# Designing a nanobody against an Asp23/Gls24 family protein

Our target is an Asp23/Gls24 family envelope stress response protein from Candidatus Hakubella thermalkaliphila.

Target sequence: MISIKNEYGEIRISEEAIADIASCTAMQCYGVVGLAGRTFPKGIPDFLKKSLKKGVLVSQREDDSYDLDLYVVIEYGTRLAEVARNLCEQVRYQVESMTGARVGHVEVHVQRLKMDK

Starting nanobody, numbered sequentially along the chain: QVQLVESGGGLVQAGGSLRLSCAASGFTDEGYITWWYRQAPGKEREWVAAIKSYKGSPWYADSVKGRFTISRDNAKNTVYLQMNSLKPEDTAVYYCNVILFPYDGSDEEYWGQGTQVTVSA

Structure prediction before any mutation:
């Protein structure tokens, strides 16, 4: 949870909002076809269920920075390392600029490649 | 063959500590999550803690937060659950779980056999 205080009040930004920004950003990146939801065991907290279904995990560190995990489908024939690097850079930039969050690690997990036919 | 082996359980007095281990083998997957669960007699299995196989902060159930610490040793492919300030309510069989995502698109869930933890009053 990020809190931004000013003379008018307090803005609170949830981990879910951070995940949505990351998801939206990823969908706009070249070579990224989509996010891949992941299977999870029963009985875990709702916030983890939602994150895993979305394919975006948001973890807050002890120093209040955020780690992000993106589970993506990449277009076959693209340069994976370059796609992943650009995705990390764009997600970090958008999350930090839109929320003021400090982003630690952005990990990209390529779940599969999609043939563009 | 994927294998999870829990160890470190035992009998301990209330207020004591135990360290559980979950040793994983038989796969080369990265980017998975190890989940700890427990099941007390006559109750449903409940989630306790989770940790990524890579970098990041772990997650804890409210009932154990501040008392249990989950960690990993990547060189040994082993996840640990340090349990401090144990209560009789913590008595259960403790299990670790992973879900792996093979390239063929079918997710595969694996459980260990469990290790018994008994906390006497």
């Amino acid at each position: 949870m990020i809190s931004i205080k000013n003379e008018y009040g307090e803005i609170r930004i949830s981990e879910e909002a951070i995940a949505d920004i990351a998801s939206c950003t990823a969908m706009q990146c070249y070579g990224v076809v989509g996010l891949a939801g992941r299977t999870f065991p029963k009985g875990i907290p709702d916030f983890l269920k939602k994150s895993l279904k979305k394919g975006v995990l948001v973890s807050q560190r002890e120093d209040d920075s955020y780690d992000l995990d993106l589970y993506v489908v990449i277009e076959y024939g693209t340069r994976l390392a370059e796609v992943a690097r650009n995705l990390c850079e764009q997600v970090r930039y958008q999350v930090e600029s839109m929320t003021g969050a400090r982003v630690g690690h952005v990990e990209v997990h390529v779940q599969r490649l999609k043939m563009d036919k | 063959q994927v294998q999870l082996v829990e160890s470190g359980g035992g009998l301990v007095q209330a207020g004591g500590s135990l360290r559980l281990s979950c040793a994983a083998s038989g796969f080369t997957d990265e980017g998975y999550i190890t989940w700890w669960y427990r099941q007390a007699p006559g109750k449903e299995r409940e989630w306790v803690a989770a940790i990524k196989s890579y970098k990041g902060s772990p997650w804890y159930a409210d009932s154990v937060k501040g008392r249990f610490t989950i960690s990993r040793d990547n060189a040994k492919n082993t996840v640990y659950l340090q349990m401090n300030s144990l209560k009789p309510e913590d008595t259960a069989v403790y299990y670790c779980n992973v879900i792996l995502f093979p390239y063929d698109g079918s997710d595969e869930e694996y459980w260990g056999q469990g290790t018994q933890v008994t906390v006497s009053a």

Every structure and binding effect we discuss comes from a prediction model, not from the bench.

## Tyrosine in place of Phe101

The predicted outcome of tyrosine in place of the binder's Phe101 is a gain in binding. In CDR3, phenylalanine rests against target Arg38. Tyrosine keeps that contact, reaches Thr39 and hydrogen-bonds to its backbone. The added hydroxyl probably anchors the ring, outweighing contacts lost at binder Tyr103 and Asp107. This design becomes the reference, our best so far, and we build on it until another beats it.

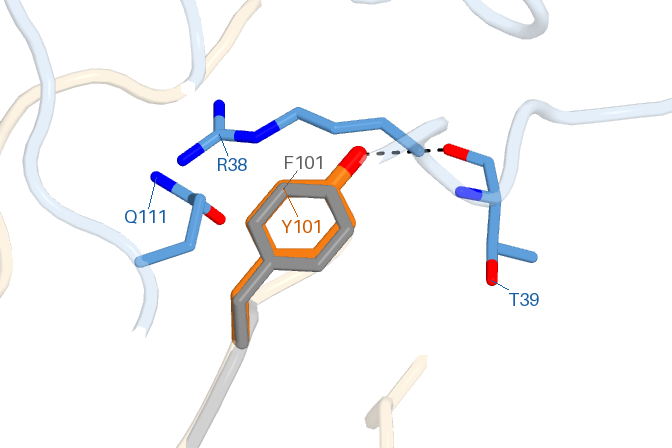
Tyrosine in place of Phe101, with the old side chain gray, the new one orange, and target Arg38, Thr39 and Gln111 blue. Throughout, dashed lines are the polar contacts of just the one model drawn; the discussion ignores those that don't recur across predictions.

## Leucine in place of Ser57

Carrying leucine in place of Ser57, the nanobody is predicted to bind more weakly than the reference. This CDR2 serine only grazes target Ser59 and Asp67, while leucine lies against Gln60, Arg61 and Glu62. That is more contact, but a greasy side chain may be poor company for such polar neighbors.

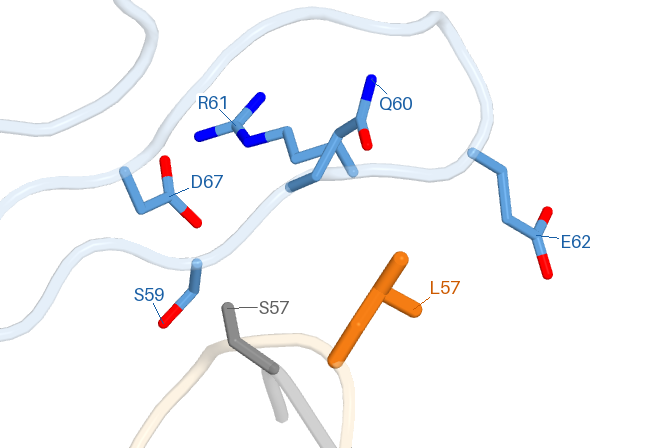
Leucine in place of Ser57, beside target Ser59, Gln60, Arg61, Glu62 and Asp67.

## Glutamate in place of Ser57, histidine in place of Ile99

The design with glutamate in place of Ser57 and histidine in place of Ile99 falls far short of the reference in modelled binding. Glutamate meets target Arg61 without forming a salt bridge. In CDR3, histidine keeps isoleucine's contacts with target Thr39, Phe40 and Pro41 and adds a hydrogen bond to Thr39. A polar ring may suit that largely nonpolar patch badly, but we cannot separate the two swaps.

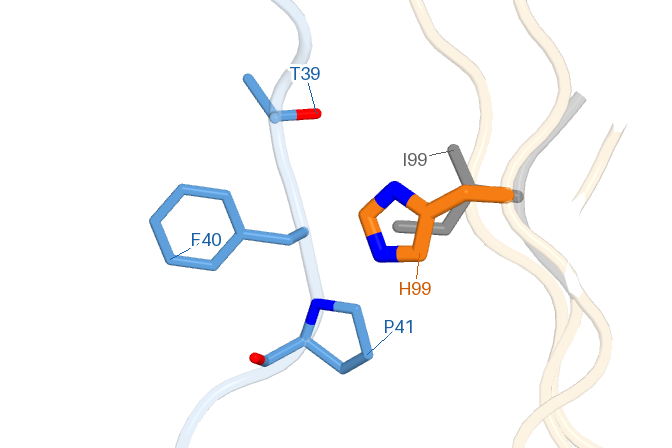
Histidine in place of Ile99, beside target Thr39, Phe40 and Pro41.

## Leucine in place of Tyr101

With leucine in place of Tyr101, the computed outcome is a large loss of binding. The model cannot place this binder reliably, so we have no new contacts to read. Leucine lacks the ring that lies on target Arg38 and the hydroxyl that can reach the Thr39 backbone, which may explain the loss.

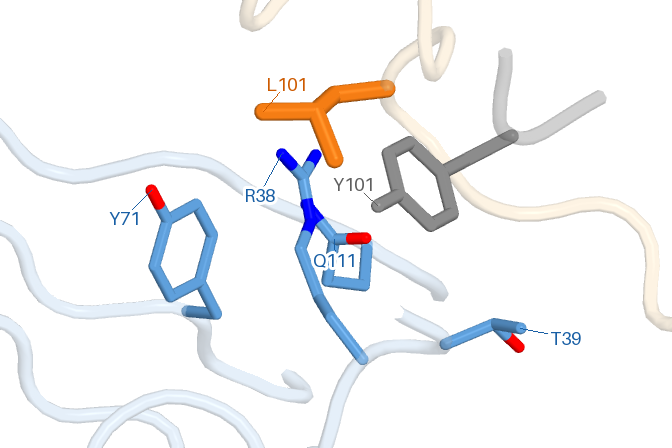
Leucine in place of Tyr101, overlaid on the earlier design's pose, beside target Arg38, Thr39, Tyr71 and Gln111.

## Glutamine in place of Lys52, serine in place of Asp107

Given glutamine in place of Lys52 and serine in place of Asp107, we expect a weaker binder than the reference. In CDR2, lysine hydrogen-bonds to target Ser59 and forms a salt bridge with Asp69. Neutral glutamine manages only a hydrogen bond to Asp69, although binder Lys55 takes over the salt bridge. In CDR3, serine keeps aspartate's hydrogen bond to target Thr39 but loses its packing. Either swap could be responsible.

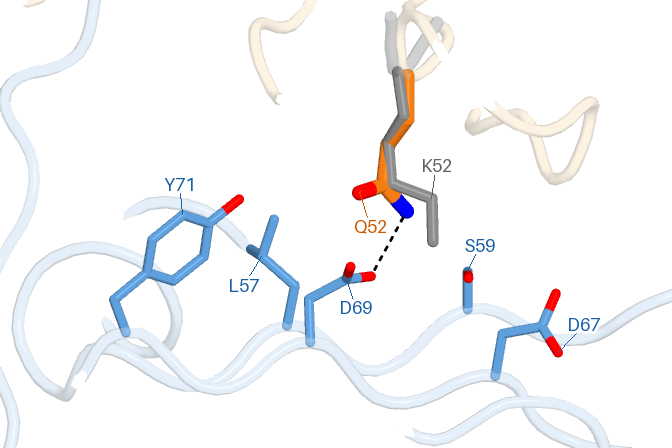
Glutamine in place of Lys52, beside target Leu57, Ser59, Asp67, Asp69 and Tyr71.

## Asparagine in place of Tyr101

The variant with asparagine in place of Tyr101 underperforms the reference in predicted binding. Tyrosine spans target Arg38 and Thr39, whereas asparagine finds no lasting contact. It can make hydrogen bonds, but it is probably too short to make one here.

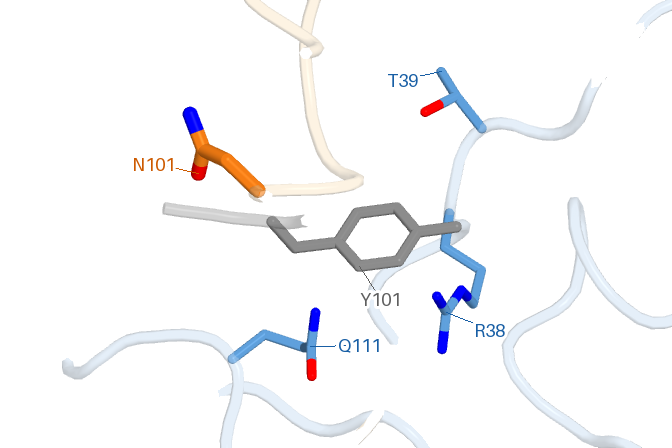
Asparagine in place of Tyr101, beside target Arg38, Thr39 and Gln111.

## Glycine in place of Asp104, glutamine in place of Glu109

Glycine in place of Asp104 and glutamine in place of Glu109 together bring a predicted gain in binding. Neither CDR3 position changes its contacts: 104 has no lasting partner, and 109 just brushes target Pro41. Nearby, though, binder Tyr103 regains its hold on target Arg112. Added flexibility or less negative charge may help the loop settle, but we cannot credit either swap alone. This design is our new reference, and it keeps Tyr101.

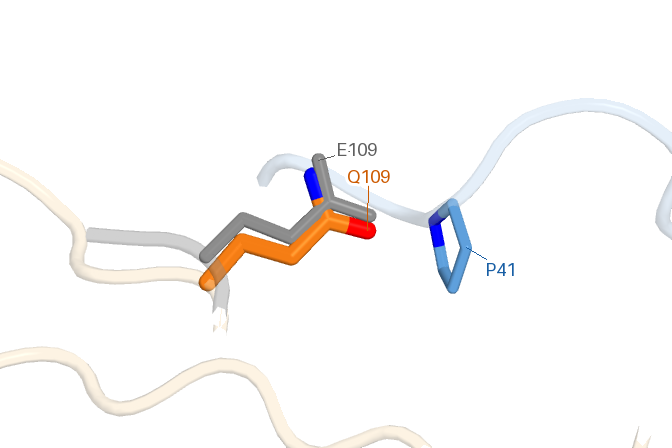
Glutamine in place of Glu109, beside target Pro41.

## Phenylalanine in place of Ile33, threonine in place of Lys52

With phenylalanine in place of Ile33 and threonine in place of Lys52, the nanobody is likely, by prediction, to be a weaker binder. In CDR1, isoleucine skims target Leu57, while phenylalanine presses on both Leu48 and Leu57. Threonine merely rests on target Ser59, giving up lysine's hydrogen bond there, its Leu57 contact and its salt bridge to Asp69. Binder Tyr54 also lets go of target His109. The polar losses may matter, but both swaps are suspects.

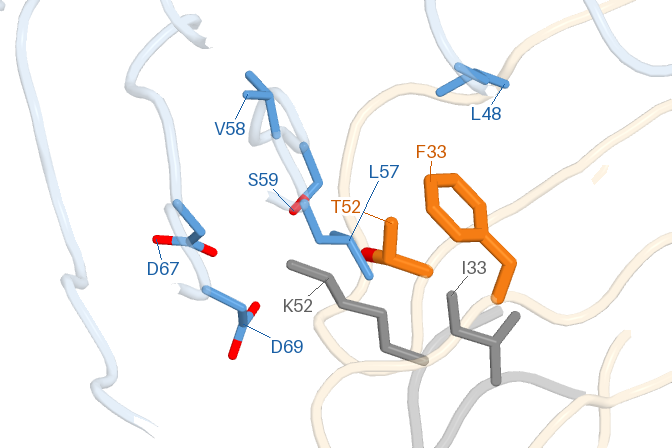
Threonine in place of Lys52 and phenylalanine in place of Ile33, beside target Leu48, Leu57, Ser59 and Asp69.

## Phenylalanine in place of Ile33

On its own, phenylalanine in place of Ile33 leaves modelled binding far below the reference. The ring sits more firmly on target Leu57 than isoleucine does, and binder Tyr54 gains a hydrogen bond to target Tyr71. These contacts do not explain the drop. Perhaps the ring crowds the site, and does so less when the shorter threonine occupies position 52.

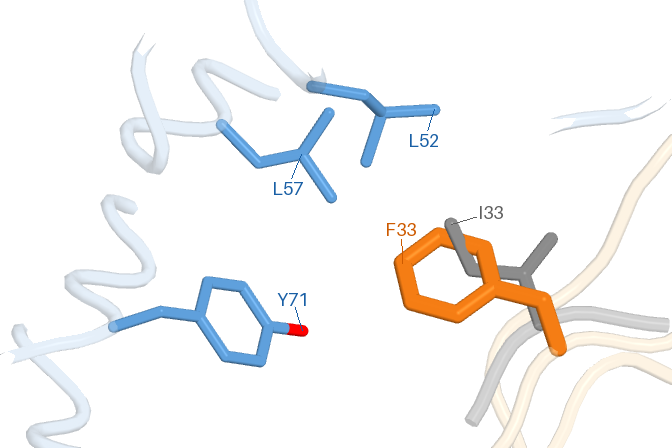
Phenylalanine in place of Ile33, beside target Leu52, Leu57 and Tyr71.

## Leucine in place of Tyr101, on the current reference

The predicted outcome of leucine in place of Tyr101 is again a loss of binding, though a milder one. This time we can see contacts. Leucine only grazes target Arg38 and Gln111, the hydrogen bond to the Thr39 backbone disappears, and binder Tyr103 slips off Gln111. A nonpolar side chain alone seems insufficient here.

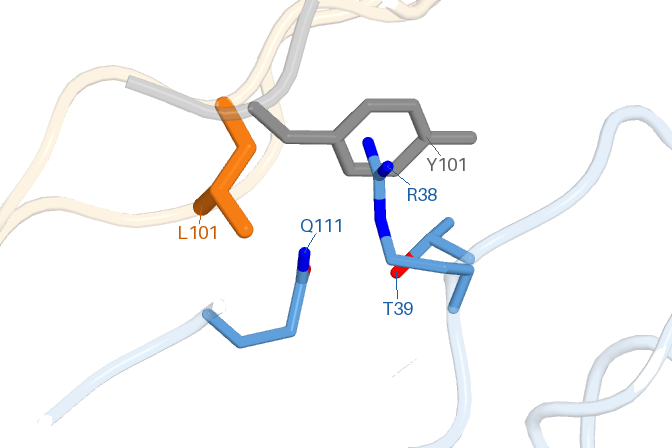
Leucine in place of Tyr101, beside target Arg38, Thr39 and Gln111.

## Glutamate in place of Tyr103

Carrying glutamate in place of Tyr103, the nanobody is expected to bind less tightly than the reference. This CDR3 tyrosine lies across target Gln111 and Arg112. You might imagine glutamate pairing with that arginine, but it only brushes Val110 and Gln111. The ring's broad face probably offers more than the charge does.

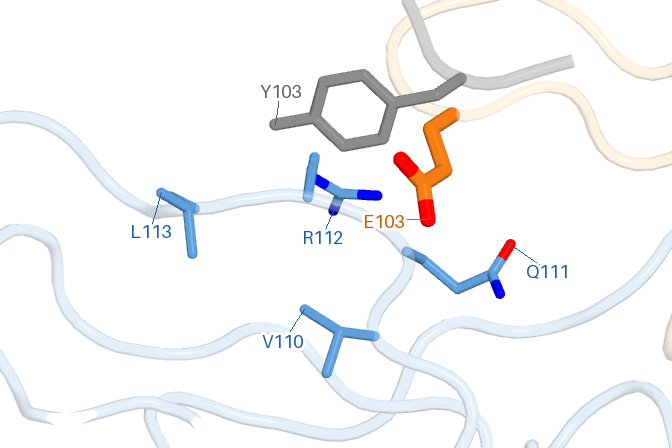
Glutamate in place of Tyr103, beside target Val110, Gln111, Arg112 and Leu113.

## Tyrosine in place of Lys52

The design with tyrosine in place of Lys52 trails the reference by a wide margin in computed binding. Tyrosine touches target Leu57 and Asp69 and hydrogen-bonds to Tyr71 and His109. Yet the Asp69 salt bridge and Ser59 hydrogen bond are gone, and binder Tyr54 no longer leans on Asp69. Taken with the glutamine and threonine designs, this suggests that the site wants lysine's charge and slender reach.

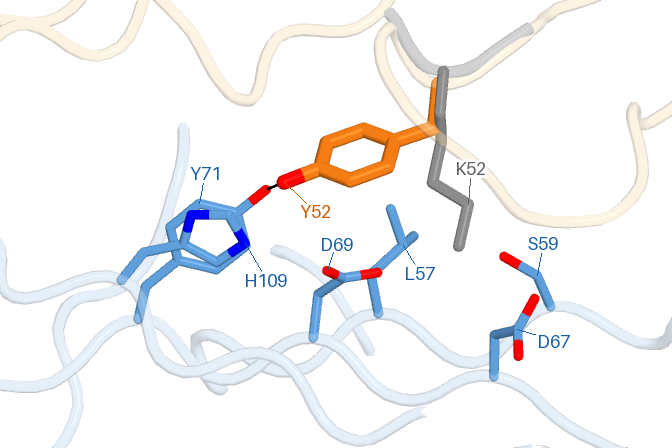
Tyrosine in place of Lys52, beside target Leu57, Ser59, Asp69, Tyr71 and His109.

## Arginine in place of Tyr103

Arginine in place of Tyr103 results in a predicted loss of binding. It keeps tyrosine's contact with target Gln111 but not with Arg112, whose like charge may repel it. Since both charges fare worse here, the likelier common cause is the missing aromatic ring.

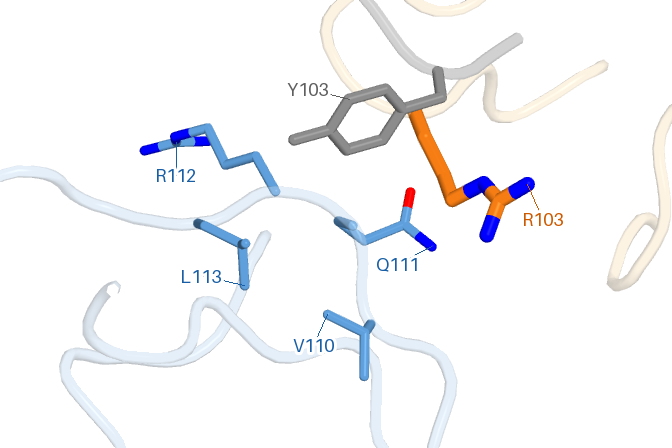
Arginine in place of Tyr103, beside target Val110, Gln111, Arg112 and Leu113.

## Leucine in place of Tyr101, proline in place of Ser106

With leucine in place of Tyr101 and proline in place of Ser106, the model points to a weaker binder than the reference. Leucine now settles against target Arg38 and Gln111 but still cannot hydrogen-bond to the Thr39 backbone. At 106, in CDR3, neither serine nor proline holds on to the target. Leucine alone already lowers predicted binding, and proline does not make up for it.

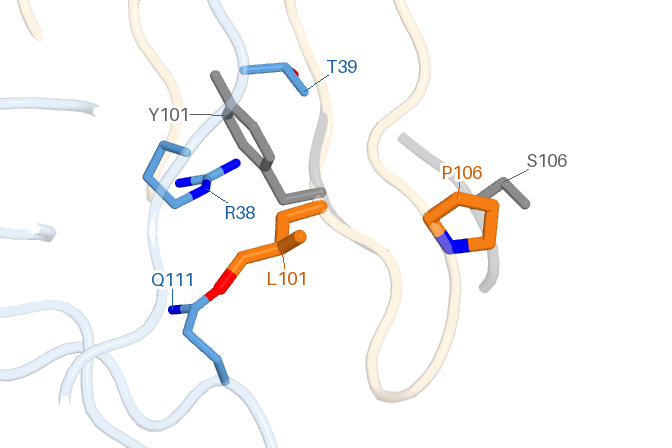
Leucine in place of Tyr101 and proline in place of Ser106, with target Arg38, Thr39 and Gln111.

## Methionine in place of Asp107

The variant with methionine in place of Asp107 underperforms the reference in modelled binding. Methionine still lies against target Thr39 but loses aspartate's hydrogen bond, and binder Asn97 leaves target Pro41. Binder Ile99 and Tyr101 gain contacts with Thr39, apparently too little to compensate. The serine design keeps the hydrogen bond and loses the packing, so both may count, though a second swap clouds that comparison.

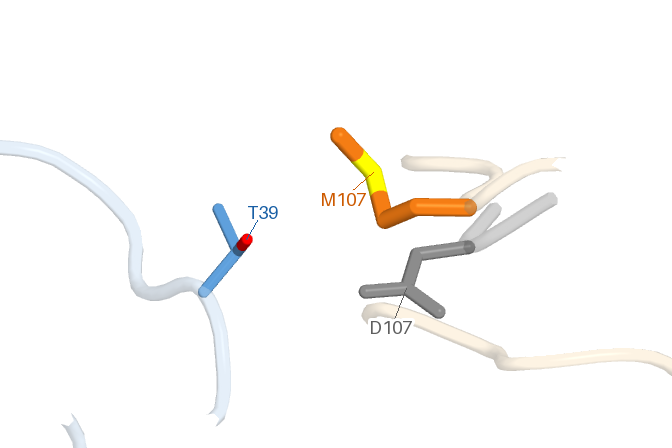
Methionine in place of Asp107, beside target Thr39.

## Glutamate in place of Lys55

The outcome of glutamate in place of Lys55 is no real change in predicted binding. This CDR2 lysine hardly reaches target His105. Glutamate forms a salt bridge with target Arg61, while binder Ser57 loses its hydrogen bond to the target's Gln60 backbone. The two may cancel, or an exposed salt bridge may be worth little. We keep the reference.

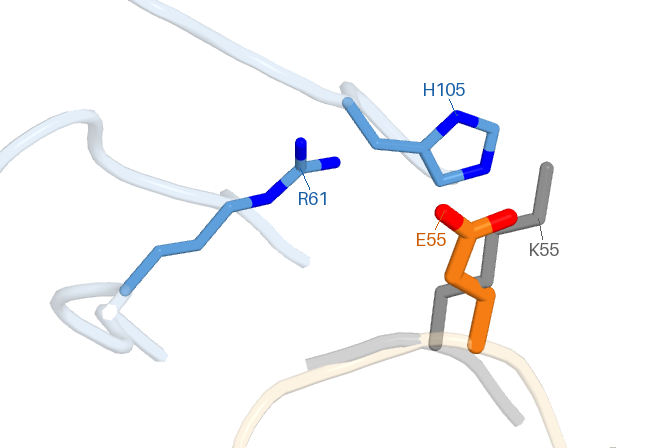
Glutamate in place of Lys55, beside target Arg61 and His105.

## Serine in place of Lys55, threonine in place of Ile99

Carrying serine in place of Lys55 and threonine in place of Ile99, the nanobody is predicted to bind much like the reference. Serine, like lysine, just skims target His105. Threonine gives up isoleucine's packing on target Phe40 and Pro41, retaining only light contact with Thr39 and Pro41. Binder Gln109 and Trp111 seem to compensate: both move onto Pro41, and Gln109 hydrogen-bonds to the Phe40 backbone. The reference stands.

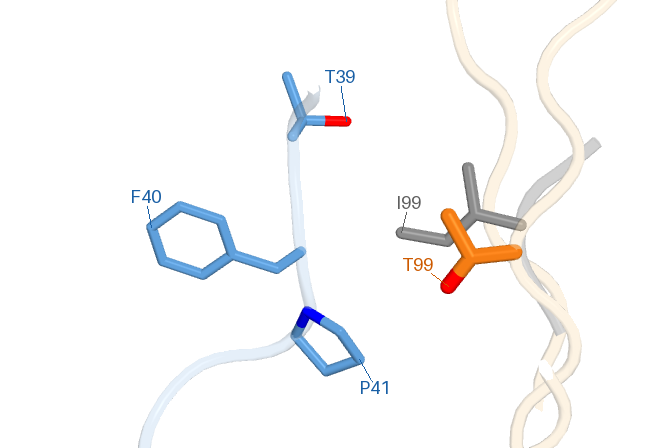
Threonine in place of Ile99, beside target Thr39, Phe40 and Pro41.

## What this target wants

Our best design carries tyrosine in place of Phe101, glycine in place of Asp104 and glutamine in place of Glu109. It is predicted to bind better than the starting nanobody, with a confidently modelled interface.

Its sequence: QVQLVESGGGLVQAGGSLRLSCAASGFTDEGYITWWYRQAPGKEREWVAAIKSYKGSPWYADSVKGRFTISRDNAKNTVYLQMNSLKPEDTAVYYCNVILYPYGGSDEQYWGQGTQVTVSA

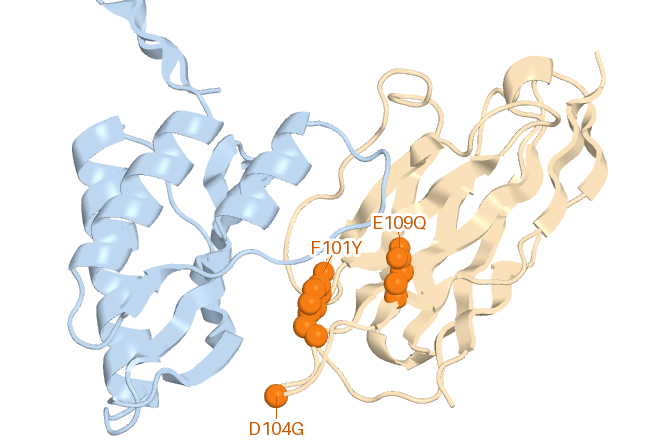
The whole final complex, with the target pale blue, the binder pale orange and the side chains that differ from the start as orange spheres.

So what do the predictions favor? They place binder Trp35, Tyr37, Trp47 and Trp59 on a mostly nonpolar surface that includes target Pro41, Ile44, Pro45, Phe47 and Leu48, although no design tests those aromatics. Binder Asn97 and Ile99 help cover Pro41.

In CDR3, they favor tyrosine at 101, lying on target Arg38 and bonding to the Thr39 backbone, an aromatic ring at 103 against target Gln111 and Arg112, and aspartate at 107 to engage Thr39. Glycine at 104 and glutamine at 109 are favored as a pair.

In CDR2, they favor lysine at 52 for target Ser59 and Asp69, with the untested Tyr54 bonding to Asp69 and His109, and a small polar residue at 57. Position 55 appears tolerant.

The predictions argue against a bulky ring at 33 or 52, leucine at 57, shorter non-aromatic residues at 101, either charge at 103 and methionine at 107. Extra contacts alone do not raise predicted binding here; the side chain's size and chemistry have to fit.